Student: The target is a hydrogenase maturation protease from Lentisphaerota: MNSNSKCRVWVAGLGNVLMCDDGAGVETARILAESPQSGVVVSEVGTAIMFYTNLISDAESILLIDAVTSGKKPGTVSLFSSEDMDESGKLWRSAHELSLLDAVDIFRHGKRPTIKIIGVEPERIEYGMELSPSIKKVIPEMLALARKTISEMACTNI

The starting minibinder is: MSEEEHREKLRKLYRFLRMASKGFNALADIAEVRGDSEELIESFRDQGEVANPANIPQAELAQVLDAIHESDDPSEEFARYMRERAERR

Co-folded model of the target and the binder:
Amino acid sequence: MNSNSKCRVWVAGLGNVLMCDDGAGVETARILAESPQSGVVVSEVGTAIMFYTNLISDAESILLIDAVTSGKKPGTVSLFSSEDMDESGKLWRSAHELSLLDAVDIFRHGKRPTIKIIGVEPERIEYGMELSPSIKKVIPEMLALARKTISEMACTNI
Amino acid sequence: MSEEEHREKLRKLYRFLRMASKGFNALADIAEVRGDSEELIESFRDQGEVANPANIPQAELAQVLDAIHESDDPSEEFARYMRERAERR
Repeated sequence: MNSNSKCRVWVAGLGNVLMCDDGAGVETARILAESPQSGVVVSEVGTAIMFYTNLISDAESILLIDAVTSGKKPGTVSLFSSEDMDESGKLWRSAHELSLLDAVDIFRHGKRPTIKIIGVEPERIEYGMELSPSIKKVIPEMLALARKTISEMACTNI
Repeated sequence: MSEEEHREKLRKLYRFLRMASKGFNALADIAEVRGDSEELIESFRDQGEVANPANIPQAELAQVLDAIHESDDPSEEFARYMRERAERR
């Protein structure tokens, strides 16, 4: 009965679109949103995290898409769990992700959501609105990984 | 909630608000580059100032954390607080 507003998977594209490859997550989310799925909410969050505290509170699973500097070569796409943080520390997270994880701890009273991150190593983080060629080339890979991960997240949560 | 847990959550709320404030200023910068109205740009700048935790007394921040923690709807409790702050400006 009460499932009309329940979000099974929230997909959040993070980053500042004025900082070149820092906008990669937003661009990936924009494309994903063109193919809506029941129970899946896709948001071009960017830097506007305060608008999404209801989804932070309510989503069963959260998939973040973001540019992540971890020392790998530009364009490398990886999937992380929030639990991978302990060994890698700051390497697997941006300030955008850290703020969202803080919000989970503040606004969420019940079961903690499953949180996964698709990270892409940026080539260029500087003022500019264009994604670098390296990042443009891997957008299809990011989309494929996101679609696979969404499907897996939607199937495994009870 | 233990005193230590409360202190840690207060740090997280501060950090969240600081990033939210920066996020609003980034939205204003984007709006400016896109040639949006001065009204929209100023609205984002104002929201950045409202969210900036450097502008919030420590006691008030602690009170809002307690209200969020005790609320059946934390997201709405927070949104109400932010609206009330904006009105006080």

Tutor: All structures and binding effects discussed here are computed, not measured.

Student: What does G23A/H69Y do?

Tutor: It is superior by the score and becomes the parent sequence. In helix 1, G23 makes a backbone hydrogen bond to target T47, whereas alanine packs against the target's T47, A48 and M50, plausibly filling a small gap. In helix 3, Y69 keeps the backbone hydrogen bond to target H109. Neither substitution is tested alone.

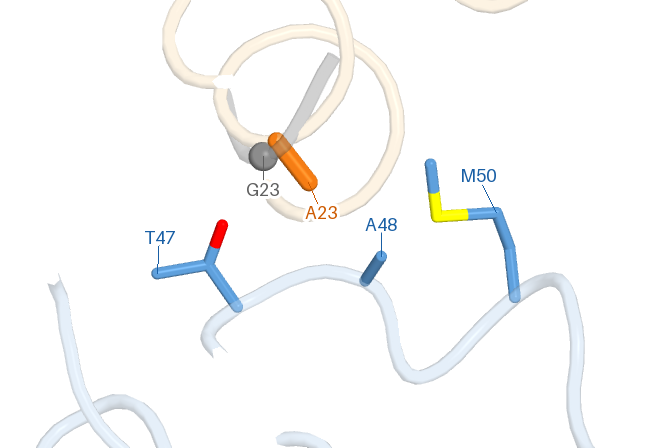
G23A beside target T47, A48 and M50, with the old side chain gray, the new one orange and target residues blue. Dashes in these pictures mark polar contacts in a single prediction; the description keeps to bonds found in a majority of the models.

Student: And K9E/L27A, both in helix 1?

Tutor: The model finds it far less likely to bind. K9 hydrogen-bonds to the backbone of target D105, while glutamate only grazes that acidic residue and may be repelled. Shortening L27 also gives up its packing against target F51.

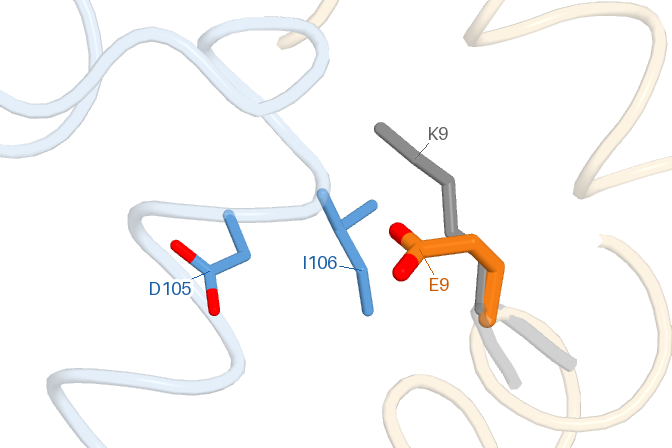
K9E near target D105 and I106.

Student: How does L13M/D29Y fare, in the same helix?

Tutor: By the score, it is far inferior. M13 still rests on target I106, and Y29 adds packing on the target's L18 and Y127, with a hydrogen bond to the latter. However, the binder loses contacts with target V17, D105 and H109, so the local gain may disturb the wider fit.

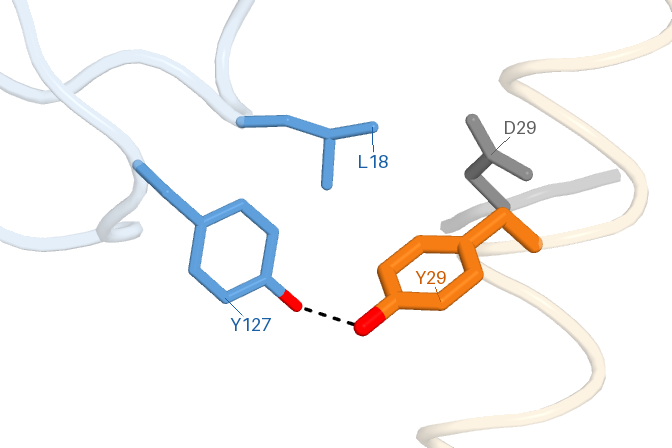
D29Y with target L18 and Y127.

Student: What about K9L/A26T/Q47G?

Tutor: This variant is more likely to bind, by the model, and takes over as the parent sequence. L9 trades lysine's hydrogen bond for packing against target D105. Position 26 in helix 1 remains marginal to the interface, and position 47 in helix 2 has no lasting target contact either way. Leucine makes the clearest contact change, but its contribution isn't isolated.

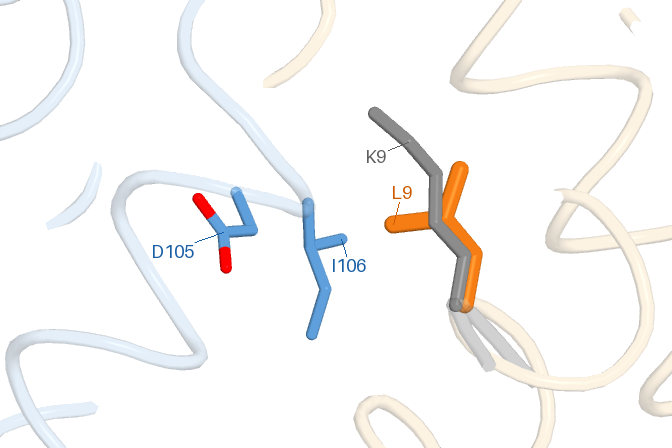
K9L beside target D105 and I106.

Student: Suppose we make L27Y/F78L?

Tutor: The result is inferior by the score. Y27 leaves target F51 to pack on target A48 and hydrogen-bond to the backbone of target V45, while binder A23 loses its contact with A48. In helix 4, L78 still meets target F107. The new polar contact may be poor compensation for leucine's hydrophobic one.

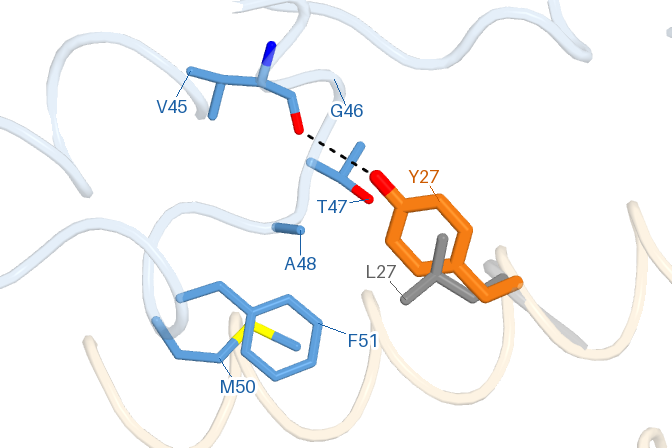
L27Y among target V45, A48, M50 and F51.

Student: What happens with A23G/P74F/F78I?

Tutor: Binding becomes much less likely, by the model. Glycine only brushes the target's T47 and M50. In helix 4, F74 keeps proline's contacts with target F107 and H109, but I78 scarcely reaches F107. Binder F16 also loses target I106 and F107, suggesting looser packing across this hydrophobic patch.

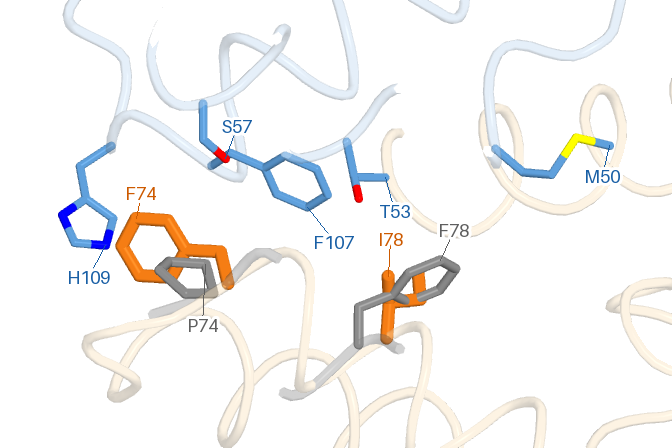
P74F and F78I near target T53, F107 and H109.

Student: And A23Y/I30P in helix 1?

Tutor: It is far inferior by the score, and the model cannot place the binder reliably. Tyrosine is probably too large for alanine's spot against target T47, A48 and M50. Proline could distort the helix where I30 packs on target V17 and L18. Either might be responsible.

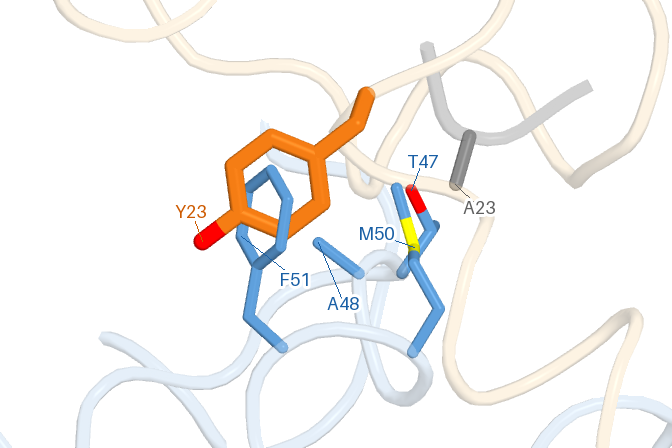
A23Y laid onto the parent's pose, with target T47, A48, M50 and F51.

Student: What does L9A/F78E give?

Tutor: A variant far less likely to bind, by the model, with no dependable pose. Alanine shortens the side chain that packs on target D105. Glutamate puts a charge where F78 meets target F107, which would probably be costly in such nonpolar surroundings.

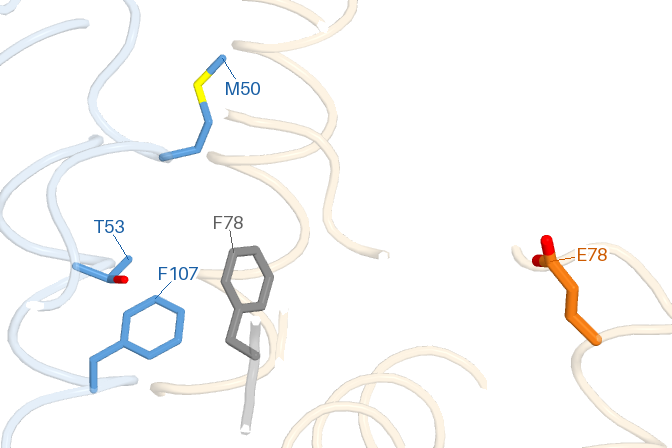
F78E overlaid on the parent's pose, near target M50, T53 and F107.

Student: How about L9F/A20L?

Tutor: The score marks it as far inferior. F9 still packs on target D105, and L20, in helix 1, still packs on target M50. Yet the binder's F16 and A23 both lose M50, and A23 loses target A48 too. The larger residue at 20 may hold its neighbors off the surface.

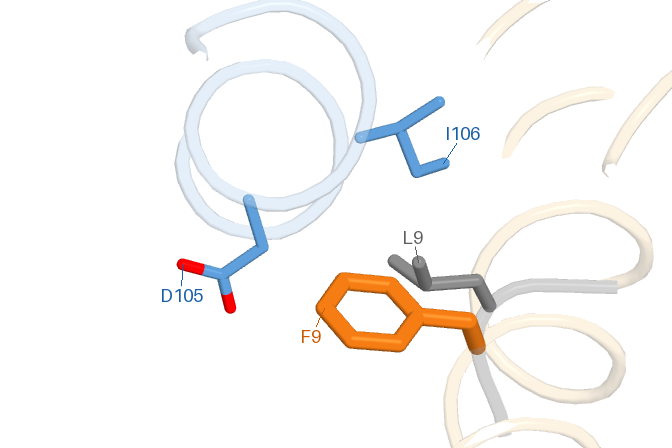
L9F next to target D105 and I106.

Student: What of L27M/F78P?

Tutor: By the model, this one is much less likely to bind. M27 retains target F51 and P78 retains target F107, but binder P74 loses F107 and L9 loses target D105. Proline lacks the backbone NH a helix relies on, so it may unsettle helix 4.

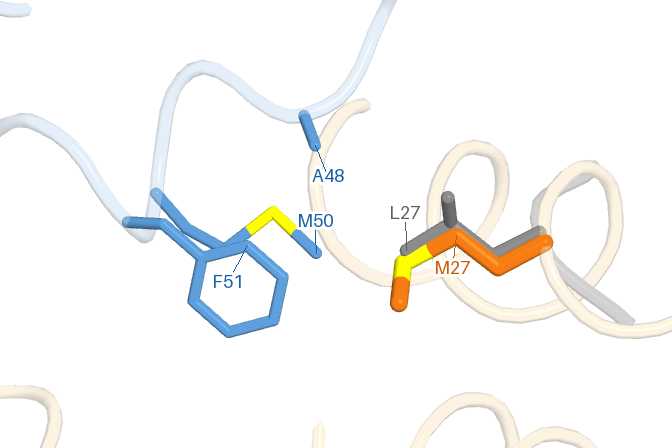
L27M with target A48, M50 and F51.

Student: And Y69S/D73N?

Tutor: It is about level by the score, so the parent sequence stays. S69 loses the backbone hydrogen bond to target H109 and hardly contacts it. Loop position 73 has no stable target contact with either residue. Y69 thus seems dispensable, which points toward G23A as the source of their earlier joint gain.

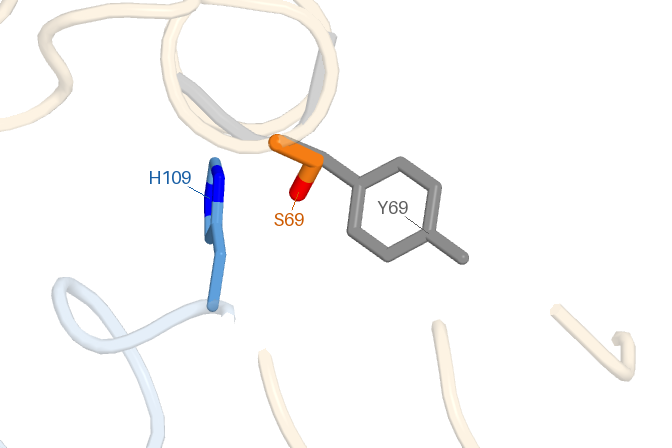
Y69S beside target H109.

Student: What does F24L/D73A do?

Tutor: The model rates it less likely to bind. In helix 1, F24 packs on the target's M50 and F51, whereas leucine reaches only M50. Position 73 still makes no lasting contact, so the missing aromatic ring is the likelier cause.

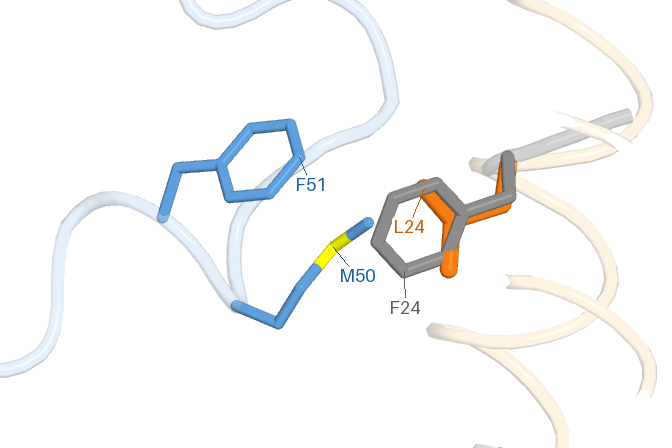
F24L against target M50 and F51.

Student: Take M19R/A23V, both in helix 1.

Tutor: That pair is far inferior by the score. R19 exchanges methionine's packing on target S99 for a salt bridge with target D102, which binder R15 already engages. V23 keeps alanine's partners, but binder I30 loses target V17. Branched valine may fit awkwardly, or the arginines may compete; the contacts don't settle it.

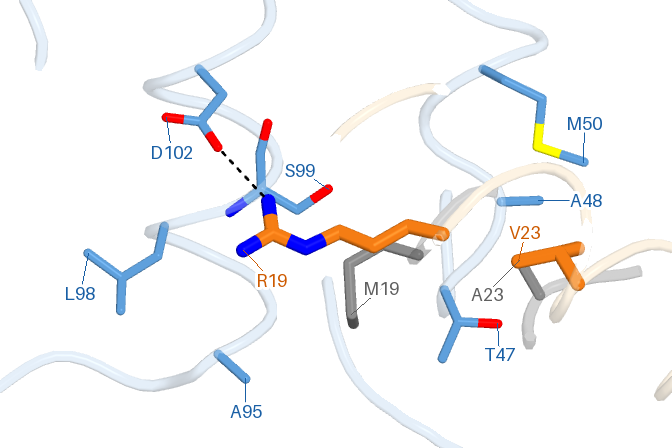
A23V and M19R with target T47, A48, M50, S99 and D102.

Student: How does P74V/S75Q compare, in helix 4?

Tutor: It is less likely to bind, by the model. V74 preserves the packing on target F107 and H109. S75 hydrogen-bonds to target T53 and the backbone of target N54, packing on both, while glutamine only packs on N54. Its polar end probably extends too far to replace serine's hydroxyl.

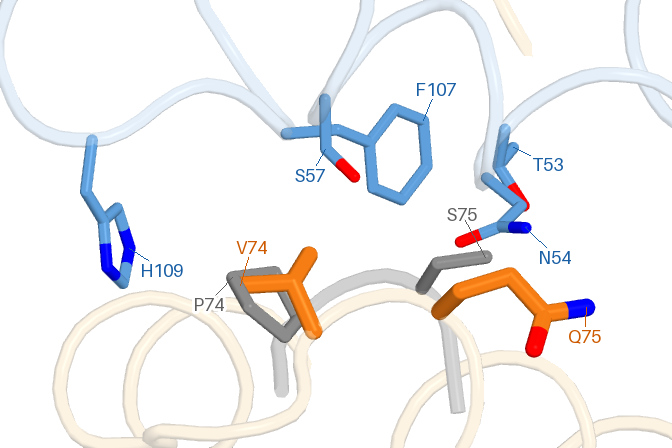
S75Q and P74V near target T53, N54, F107 and H109.

Student: And F24A/S75A?

Tutor: By the score, it is inferior. A24 loses target F51 and just skims target M50. A75 still packs on target T53 and N54 but has no hydroxyl for hydrogen bonding. Binder K12 also lies near the like-charged target R112. Any of these could contribute.

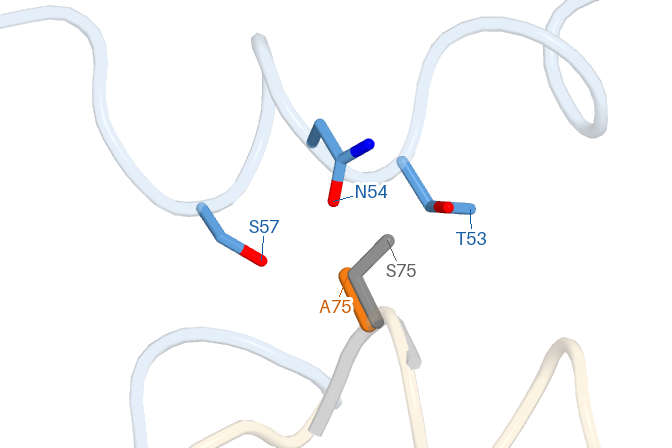
S75A with target T53, N54 and S57.

Student: What about F16R/I68W?

Tutor: The model makes binding far less likely and yields no trustworthy pose. F16, in helix 1, nestles among the target's M50, A103, I106 and F107, where arginine would probably bury a charge. In helix 3, tryptophan may crowd the place where I68 meets target F107.

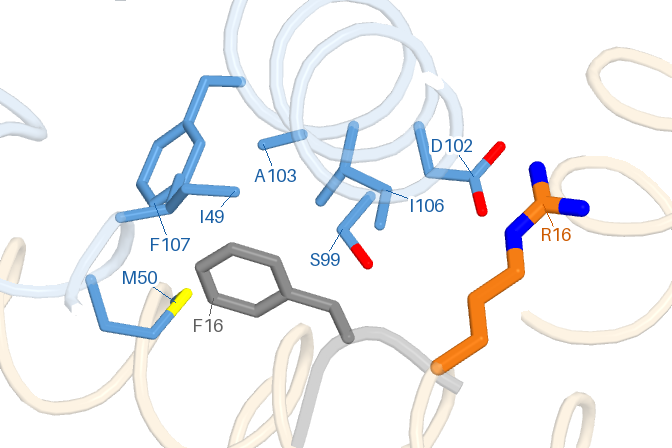
F16R among target M50, A103, I106 and F107.

Student: What comes of L9K/A23G/Q58E?

Tutor: It proves inferior by the score. K9 and G23 regain their hydrogen bonds to target D105 and T47, but the packing of leucine and alanine is gone. Position 58, in helix 3, has no steady contact before or after. This suggests that packing serves better at one or both reverted positions.

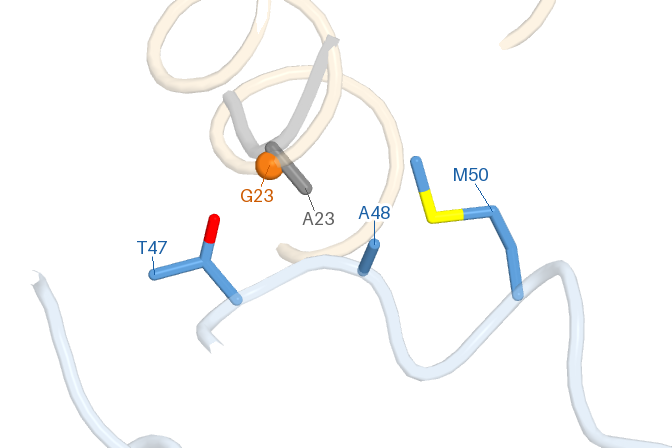
A23G beside target T47, A48 and M50.

Student: And K12F/L13I/M19T, all in helix 1?

Tutor: It is far less likely to bind, by the model, and its placement is uncertain. Phenylalanine cannot reproduce K12's salt bridge with target D105. Isoleucine and threonine, both branched near the backbone, may suit the helix less well than L13 and M19, which pack on target I106 and S99 respectively. Their separate effects are unknown.

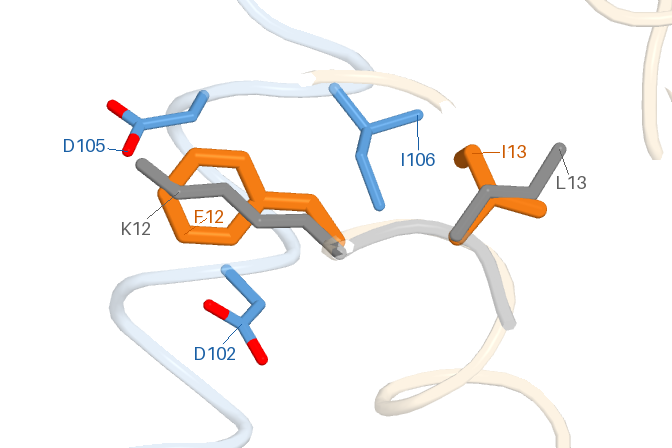
K12F and L13I superimposed on the parent's pose, with target D102, D105 and I106.

Student: Which design is best overall?

Tutor: The parent sequence carrying K9L/G23A/A26T/Q47G/H69Y. It is far superior to the start by the score, and its predicted interface is confident.

Its sequence is: MSEEEHRELLRKLYRFLRMASKAFNTLADIAEVRGDSEELIESFRDGGEVANPANIPQAELAQVLDAIYESDDPSEEFARYMRERAERR

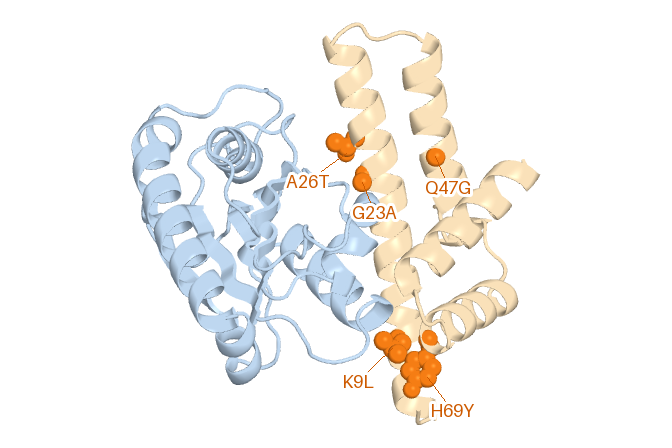
The final complex, with the target pale blue, the binder pale orange and side chains that differ from the start as orange spheres.

Student: What does this target want from a binder?

Tutor: The predictions favor a closely fitting hydrophobic face, though substitutions made together leave individual preferences tentative. Helix 1 carries most of it: aromatic F16 among target M50, A103, I106 and F107, aromatic F24 and aliphatic L27 on target F51, and small alanines at 20 and 23 against target M50. The binder's L9, L13, M19 and I30 extend that packing, while I68, P74 and F78 cover target F107.

Around this face, the model favors positive K12 and R15 opposite target D105 and D102, and a short hydroxyl side chain at 75 for target T53 and N54. Binder positions 69 and 73 appear more forgiving. The predictions argue against charges at 16 or 78, bulk at 20 or 23, proline at 30 or 78, and trading hydrophobic packing for an extra polar contact.